The target is the reverse transcriptase domain of the retrovirus-related Pol polyprotein from the Drosophila melanogaster transposon opus.

Target sequence: LQDGIIRPSNSPYNSPIWIVPKKPKPNGEKQYRMVVDFKRLNTVTIPDTYPIPDINATLASLGNAKYFTTLDLTSGFHQIHMKESDIPKTAFSTLNGKYEFLRLPFGLKNAPAIFQRMIDDILREHIGKVCYVYIDDIIVFSEDYDTHWKNLRLVLASLSKANLQVNLEKSHFLDTQVEFLGYIV

Starting minibinder: ERRYFDSENDEEIFKIVKDAVRSAPDLKEALALIRAILRAHDIVEIPAEDLYDFIEEFRRSNR

A model of the two together, with the target as the first chain:
């Protein structure tokens, strides 16, 4: 039970849980994570129509850029606050009680659209100028090396304010050619 | 498998990365050092705040 992620619930909704192991922390502490199966909730969820960018138009816009950094933000879903009206819908039961999510859980049908909306808000002043956003994938672009680190700093500063995490293994820095959303740029 | 960076629990690693980026000759090398050091400790994911801080440490050293 982490502060700000879940709370006790009286909701009529219920989803089953699974317990899966996580990689231990560097101090040797074992970790487990609970995964909620939202299959039933997703069948009754009204789809979010928030626009997700056209990949081809995005790639065409990068034509003049020479340096690219791709940032992967997959773990950032838990940083997104759930709408108050939606929180009870995420209710799940454990042996220790019933809880509901205060933050966006993995597995919700509308999670990609919700994440896109939040990231767009966080990066609003930078999108189209120094980066483009497709859900949890961000591409930072520039025409020269010196501009690139400035652009990267701007994007990271905005992401830092939102407490988002960057996956270094999936991210690529200062490349002249990158794979973005399955396309080579 | 994946391991997550936590600056509160990985303070020693955080200092090692900051020291290394101070010696980097350019941003590309600084980023390569950040990734390599963290990867050596099986860390693949870090908060954007910590990445920003590492880049700022590089900037202070290479004005």
């Amino acid at each position: 039970l982490q502060d700000g992620i879940i709370r006790p619930s009286n909701s009529p909704y219920n989803s089953p849980i699974w317990i899966v192991p996580k990689k231990p922390k560097p101090n040797g502490e074992k970790q487990y994570r609970m995964v909620v199966d939202f299959k039933r909730l997703n069948t009754v969820t009204i789809p979010d129509t928030y626009p997700i960018p056209d990949i081809n138009a995005t790639l065409a816009s990068l034509g003049n850029a020479k340096y690219f950094t791709t940032l992967d933000l997959t773990s950032g879903f838990h940083q997104i606050h759930m709408k108050e009206s939606d929180i009870p819908k995420t209710a799940f039961s454990t042996l220790n009680g019933k809880y509901e999510f205060l933050r966006l859980p993995f597995g919700l049908k509308n999670a990609p659209a919700i994440f896109q909306r939040m990231i767009d808000d966080i990066l609003r002043e930078h999108i189209g100028k120094v980066c483009y956003v497709y859900i949890d994938d961000i591409i930072v672009f520039s025409e020269d090396y010196d501009t690139h680190w400035k652009n990267l700093r701007l994007v990271l500063a905005s992401l830092s304010k939102a407490n988002l995490q960057v996956n270094l293994e999936k991210s690529h820095f200062l490349d002249t050619q990158v794979e973005f959303l399955g396309y080579i740029v | 498998e994946r391991r997550y960076f936590d600056s509160e629990n990985d303070e020693e690693i955080f200092k090692i990365v900051k020291d290394a980026v101070r010696s980097a000759p350019d941003l590309k090398e600084a980023l390569a050092l950040i990734r390599a050091i963290l990867r050596a400790h099986d860390i693949v994911e870090i908060p954007a705040e910590d990445l920003y801080d590492f880049i700022e440490e590089f900037r202070r050293s290479n004005r």

Every structure and binding effect below is computed rather than measured.

For the first step, the model suggests that p.Val44Asp + p.Ile46His + p.Pro47Leu leaves predicted affinity far lower than before. In the starting binder, Val44 and Ile46 pair their backbones with target Leu168 and Val166, while Pro47 only grazes the surface. The variant cannot be placed reliably. Polar side chains may upset that strand pairing, but no single swap can be blamed. The starting design remains the baseline.

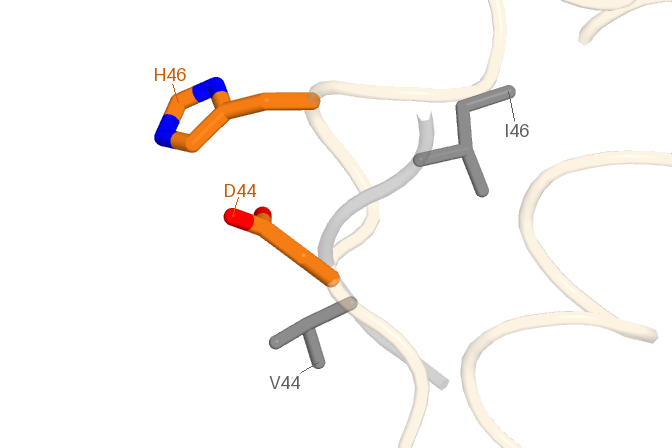
The p.Val44Asp and p.Ile46His swaps, with the old binder laid onto the new pose, old side chains in gray, new ones in orange and blue reserved for target residues (none drawn here). These views use one predicted model apiece and draw its polar contacts as dashes; only those that persist from model to model count as bonds in the text.

Next is the binder carrying p.Asn9Thr + p.Glu45Arg + p.Tyr52Glu, which is predicted to roughly match the baseline. Binder position 9 makes no lasting contact, and Arg45 keeps the hydrogen bond to target Ser75 despite the reversed charge. Binder Glu52 gains a salt bridge to target Arg153 but loses the tyrosine's contact with Leu156, possibly an even trade. Nothing is kept.

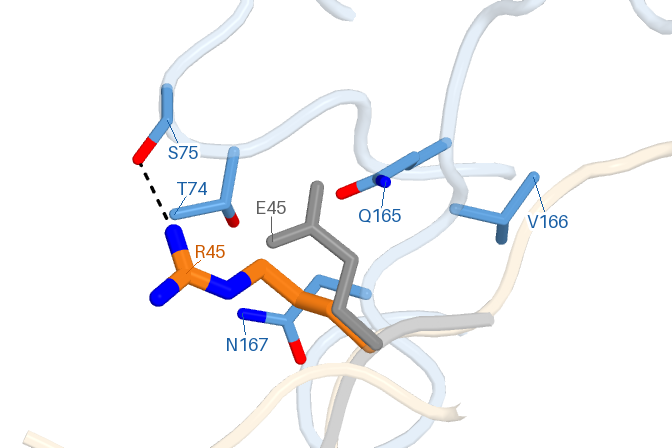
The p.Glu45Arg swap near target Ser75 and Asn167, with the old binder laid onto the new pose.

If the binder is given p.Glu45Val + p.Ala48Thr + p.Arg59Leu, it is expected to bind about as well as before. Its Val45 gives up the hydrogen bond to target Ser75, while Thr48 keeps the backbone bond to target Leu164 and adds contacts around it. Binder Leu59 removes a positive charge beside target Arg153. These apparent gains bring no net benefit, and the baseline stays.

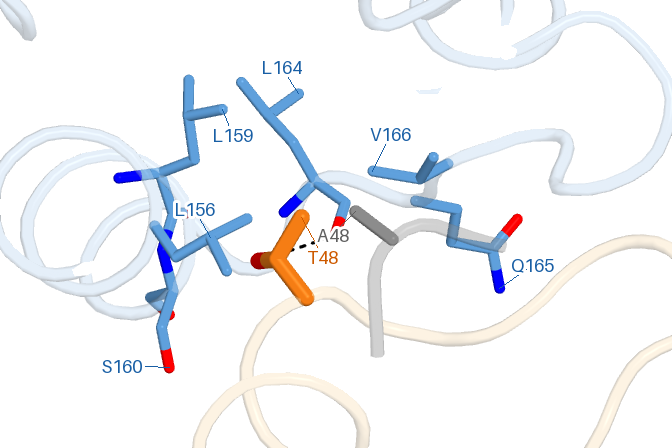
The p.Ala48Thr swap among target Leu159, Ser160 and Leu164.

Modelled affinity with p.Arg2Pro + p.Arg35Val + p.Glu45Asn stays about where it was. Replacing binder Arg2 removes a like charge near target Lys170. Binder Val35 still touches target Phe173 but cannot hydrogen-bond to the Ser171 backbone, and Asn45 rests against target Thr74 instead of bonding to Ser75. Those hydrogen bonds look dispensable, though the swaps are not adopted.

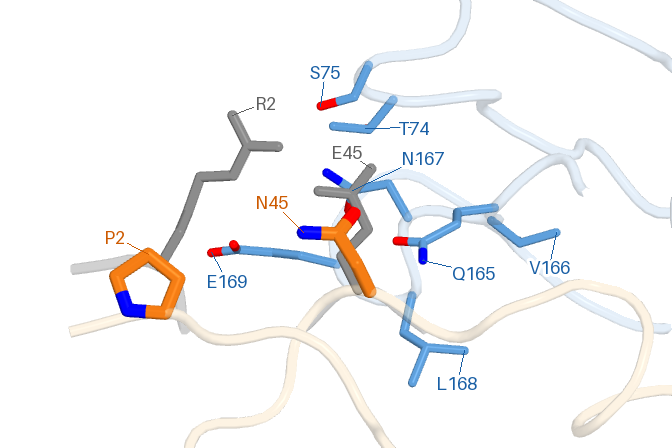
The p.Glu45Asn and p.Arg2Pro swaps with target Thr74, Ser75 and Asn167.

Now take the binder carrying p.Glu1Ser + p.Glu45Asn + p.Tyr52Leu, which is predicted to outperform the baseline. Its first residue has no stable contact either way, and Asn45 touches target Asn167 without the Ser75 bond. Binder Leu52 covers the same target helix residues as the tyrosine: Arg153, Leu156 and Ala157. A compact aliphatic side chain may fit that largely nonpolar patch better, although nothing isolates its effect. All three swaps enter the baseline.

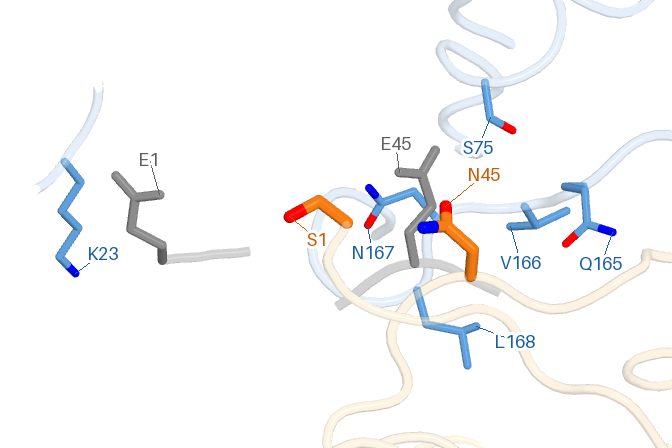
The p.Glu45Asn and p.Glu1Ser swaps with target Lys23, Ser75 and Asn167.

Given p.Leu31Tyr + p.Leu38Ile, the binder is predicted to bind worse. Its Tyr31 retains the leucine's contact with target Phe173 and adds hydrogen bonds to the Leu168 and Ser171 backbones, while Ile38 sits more firmly against target Leu168. Binder Lys28, however, loses its backbone bond to target Tyr145, so the larger ring may be nudging the helix out of place. Both swaps are dropped.

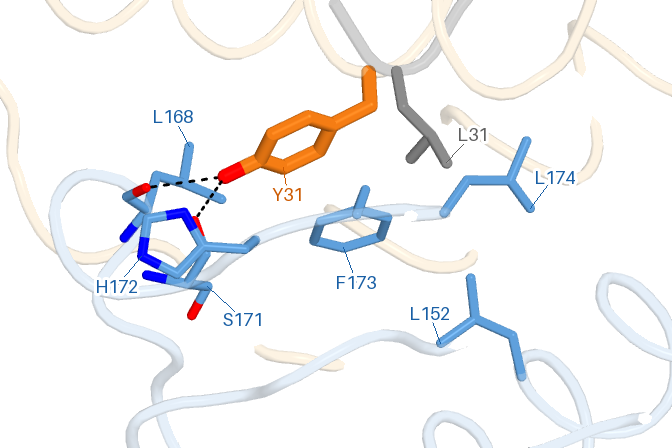
The p.Leu31Tyr swap beside target Leu168, Ser171 and Phe173.

The model suggests that p.Arg39Asn + p.Val44Asp + p.Ala48Pro leaves expected affinity far lower. Target Glu169 loses its salt bridge with binder Arg39 and acquires a negatively charged neighbour in binder Asp44. Proline has no amide hydrogen, which fits the loss of binder position 48's backbone bond to target Leu164. Any of these could hurt, and the baseline stands.

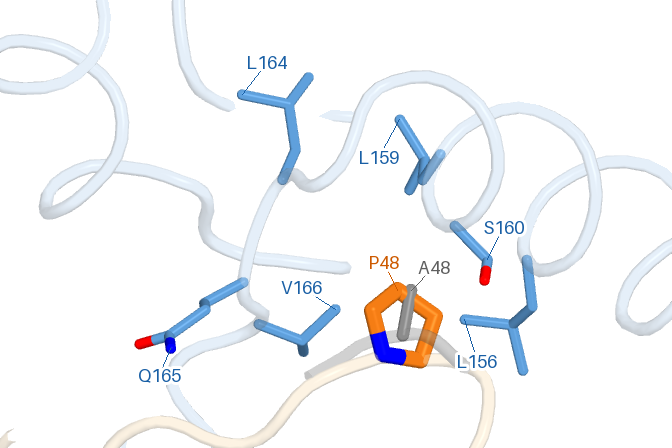
The p.Ala48Pro swap with target Leu159, Ser160 and Leu164.

Next comes the binder with p.Leu27Tyr + p.Ile46Gln + p.Leu52Ile, which is predicted to underperform the baseline. Its Tyr27 still meets target Tyr145, Trp149 and Leu174, but trades a bond to Tyr145 for one to the Leu174 backbone. Binder Gln46 preserves the strand pairing while placing a polar amide against target Leu168, plausibly a poor match, and Ile52 loses touch with target Arg153. None is retained.

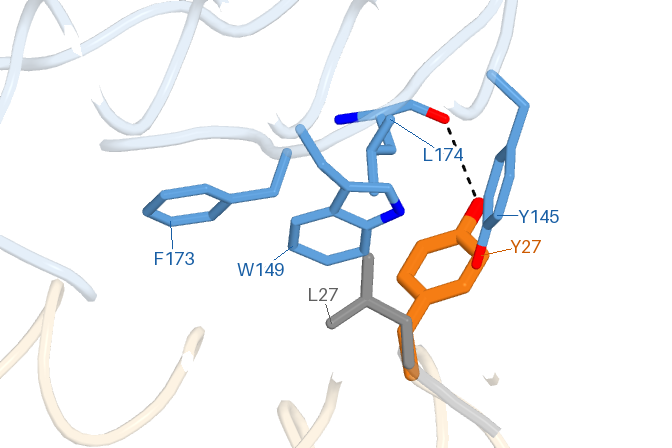
The p.Leu27Tyr swap near target Tyr145, Trp149 and Leu174, with the old binder laid onto the new pose.

If the binder receives p.Phe14Tyr + p.Glu49Pro, it is expected to bind much as before. Its position 14 makes no lasting contact with either side chain. Binder Pro49 settles against target Ser160 and Asn163, where glutamate only brushed Ser160, but this contact seems to add little. The baseline is unchanged.

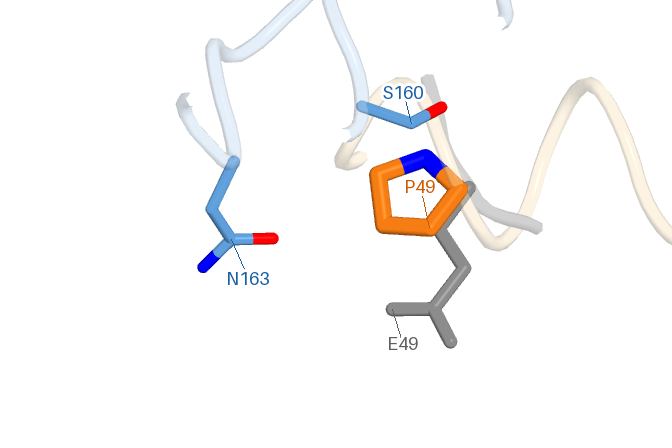
The p.Glu49Pro swap beside target Ser160 and Asn163.

Computed affinity with p.Asp26Tyr + p.Ala48Phe + p.Arg59Tyr falls far below the baseline's. Beforehand, binder Asp26 skims target Tyr145, Arg59 lies against target Trp149, and Ala48 nestles by target Leu159 and Ser160. Afterwards there is no trustworthy bound arrangement to inspect. Crowding at the alanine's site is a reasonable guess, and the swaps are discarded.

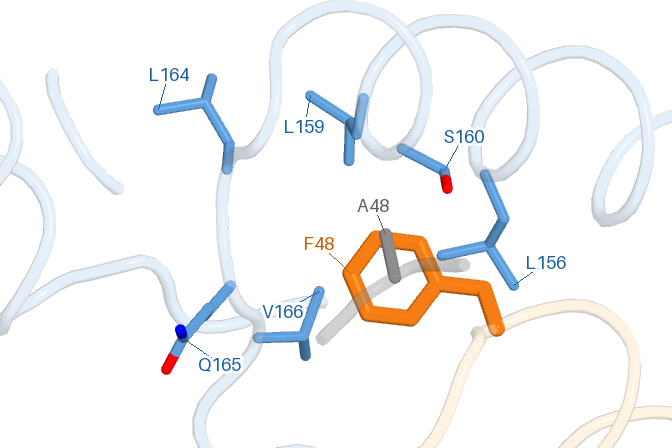
The p.Ala48Phe swap with target Leu156, Leu159, Ser160 and Leu164.

Consider the binder carrying p.Arg35Lys + p.Arg39His + p.Ile46Trp, which is predicted to trail the baseline by a wide margin. Its Lys35 keeps most of the arginine's contacts, but His39 forfeits the salt bridge to target Glu169. Binder Trp46 still pairs with target Val166 and touches Leu168, though it may be too bulky there. The lost charge pair could matter too. Nothing carries forward.

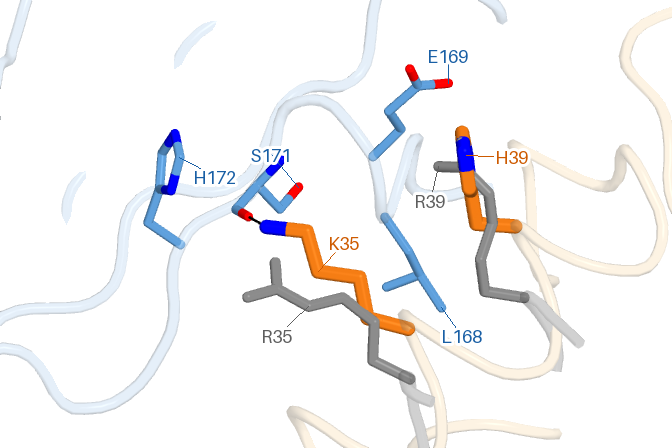
The p.Arg35Lys and p.Arg39His swaps near target Leu168, Glu169 and Ser171.

With p.Lys28Tyr + p.Ile46Asn, the binder is expected to bind far worse. Its Tyr28 lacks the lysine's salt bridge to target Asp175 and hydrogen bond to the Leu174 backbone. Binder Asn46 keeps the backbone pairing but, like glutamine earlier, offers a polar group to target Leu168. Pairing alone is apparently not enough, and the baseline holds.

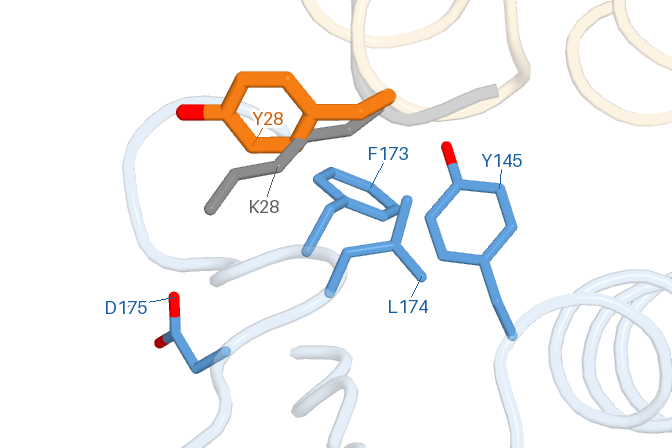
The p.Lys28Tyr swap beside target Tyr145, Leu174 and Asp175.

The model suggests that p.Tyr4Thr + p.Arg35Val + p.Arg59Lys leaves predicted affinity slightly higher. Binder Thr4 hydrogen-bonds to target Gln165, which the tyrosine leaned on, and Lys59 stays against target Trp149. Binder Val35 exchanges hydrogen bonds to the target backbone for contact with Phe173, while binder Leu31, Leu38 and Ile55 pick up target Leu174, Leu168 and Leu152, respectively. Closer nonpolar packing may explain the gain, though Val35 also appeared in a neutral step. All three swaps are kept.

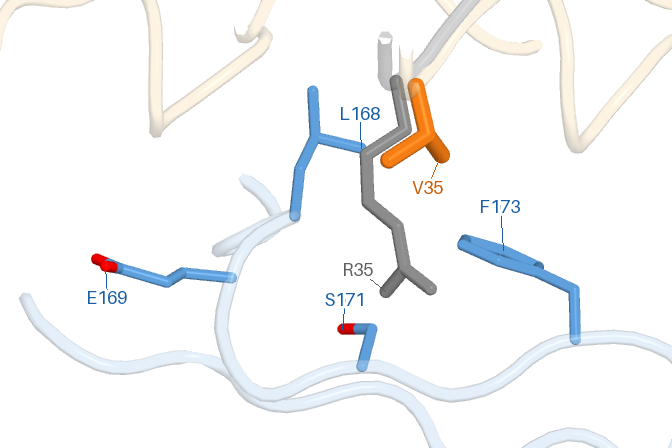
The p.Arg35Val swap with target Leu168, Glu169, Ser171 and Phe173.

Then there is the binder carrying p.Asp26Trp + p.Arg39Tyr + p.Val44Lys, which is predicted to fall short of the new baseline. Its Trp26 loses the aspartate's hydrogen bond to target Tyr145, and neighbouring Leu27 also lets go of that residue. Binder Tyr39 replaces the salt bridge to target Glu169 with bonds to the target backbone. Binder Lys44 keeps its backbone pairing but loses the valine's contact with Glu169. Either site could account for the drop, and the swaps are set aside.

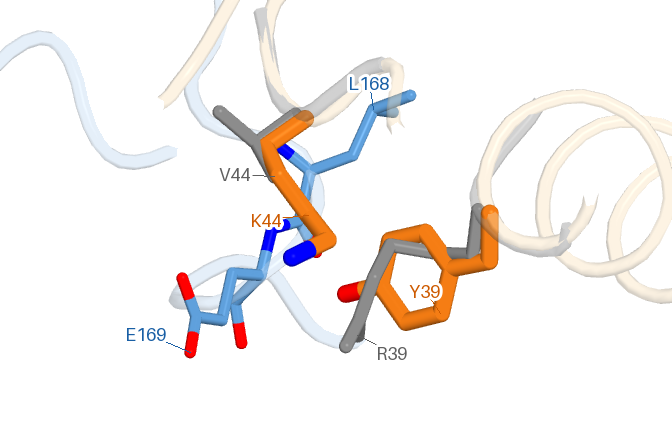
The p.Val44Lys and p.Arg39Tyr swaps beside target Leu168 and Glu169.

If given p.Arg2Pro + p.Asp26Thr + p.Asn45Asp, the binder is expected to bind about the same. Its Asp45 gains hydrogen bonds to target Ser75 and Asn167, while Pro2 loses a salt bridge to target Glu169 and Thr26 loses the bond to target Tyr145. Gains and losses may cancel, and the baseline stays.

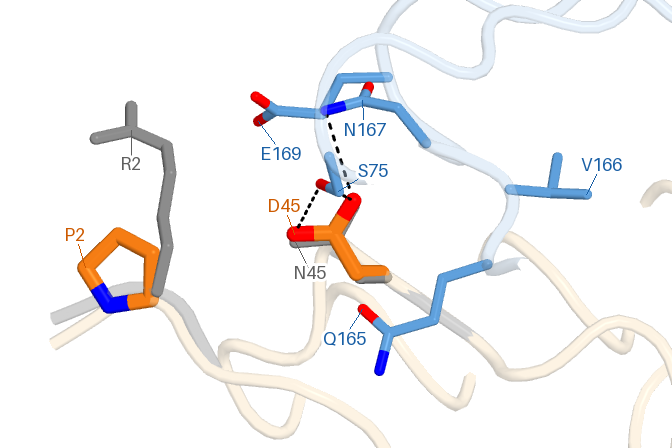
The p.Asn45Asp and p.Arg2Pro swaps with target Ser75, Asn167 and Glu169.

Modelled affinity with p.Lys28Met + p.Val35Thr + p.Ala48Tyr comes out far lower than before. In the baseline, binder Lys28 contacts target Tyr145 and Leu174, binder Val35 rests on target Phe173, and binder Ala48 tucks against target Leu159 and Ser160. The variant has no dependable placement, so its contacts cannot explain the drop. As with phenylalanine earlier, an aromatic ring may simply not fit at binder position 48. None of the swaps is adopted.

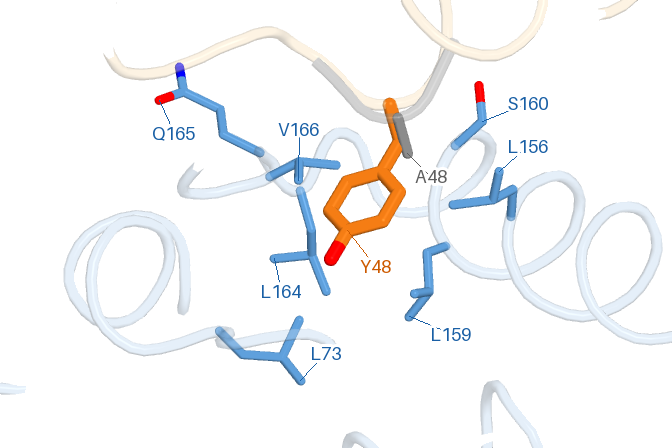
The p.Ala48Tyr swap with target Leu156, Leu159, Ser160 and Leu164.

Now consider the binder carrying p.Glu49Lys + p.Phe58Trp, which is predicted to slightly outperform the baseline. Binder position 49 hardly reaches target Ser160 with either charge. Binder Trp58, however, meets target Trp149, where phenylalanine made no lasting contact. The larger ring is the likelier contributor, though the swaps are not tested separately. Both are kept.

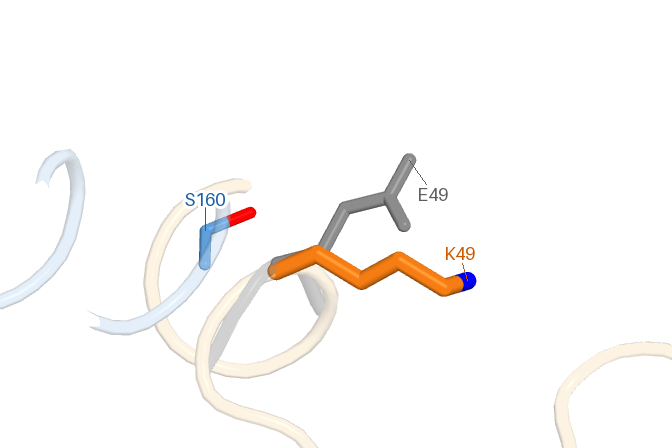
The p.Glu49Lys swap beside target Ser160.

That gives the best design overall, which differs from the start by p.Glu1Ser + p.Tyr4Thr + p.Arg35Val + p.Glu45Asn + p.Glu49Lys + p.Tyr52Leu + p.Phe58Trp + p.Arg59Lys. It is predicted to bind far better than the starting minibinder, with moderate confidence in the modelled interface.

Final sequence: SRRTFDSENDEEIFKIVKDAVRSAPDLKEALALIVAILRAHDIVNIPAKDLLDFIEEWKRSNR

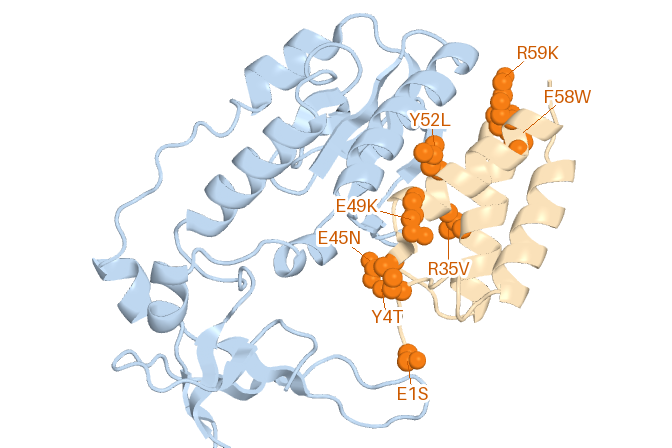
The whole final complex, with the target in pale blue, the binder in pale orange and the side chains that differ from the start as orange spheres.

So what does this target want? The predictions favor a short binder strand and adjoining loop whose backbone pairs with target Val166 and Leu168, flanked by helices with mostly nonpolar contact faces. Binder position 46 appears to need a medium-sized hydrophobic side chain, since every variant replacing its isoleucine with histidine, glutamine, asparagine or tryptophan fares worse. Binder position 48 seems to need a small residue that can donate a backbone hydrogen bond to target Leu164: alanine fits and threonine is tolerated, whereas proline and aromatic rings accompany large drops. Binder position 45 is far more forgiving. Each of these swaps comes with others, so the preferences are inferred from repeated patterns.

Along the helices, the favored design uses binder Leu27, Leu31, Val35 and Leu38 to cover target Tyr145, Leu174, Phe173 and Leu168. Binder Leu51, Leu52 and Ile55 lie against the target helix around Leu152 and Leu156, and binder Trp58 reaches target Trp149. The predictions also favor keeping binder Arg39 opposite target Glu169, and they argue against a charge at binder position 44 or tyrosine in place of binder Leu27 or Leu31, even where it adds hydrogen bonds.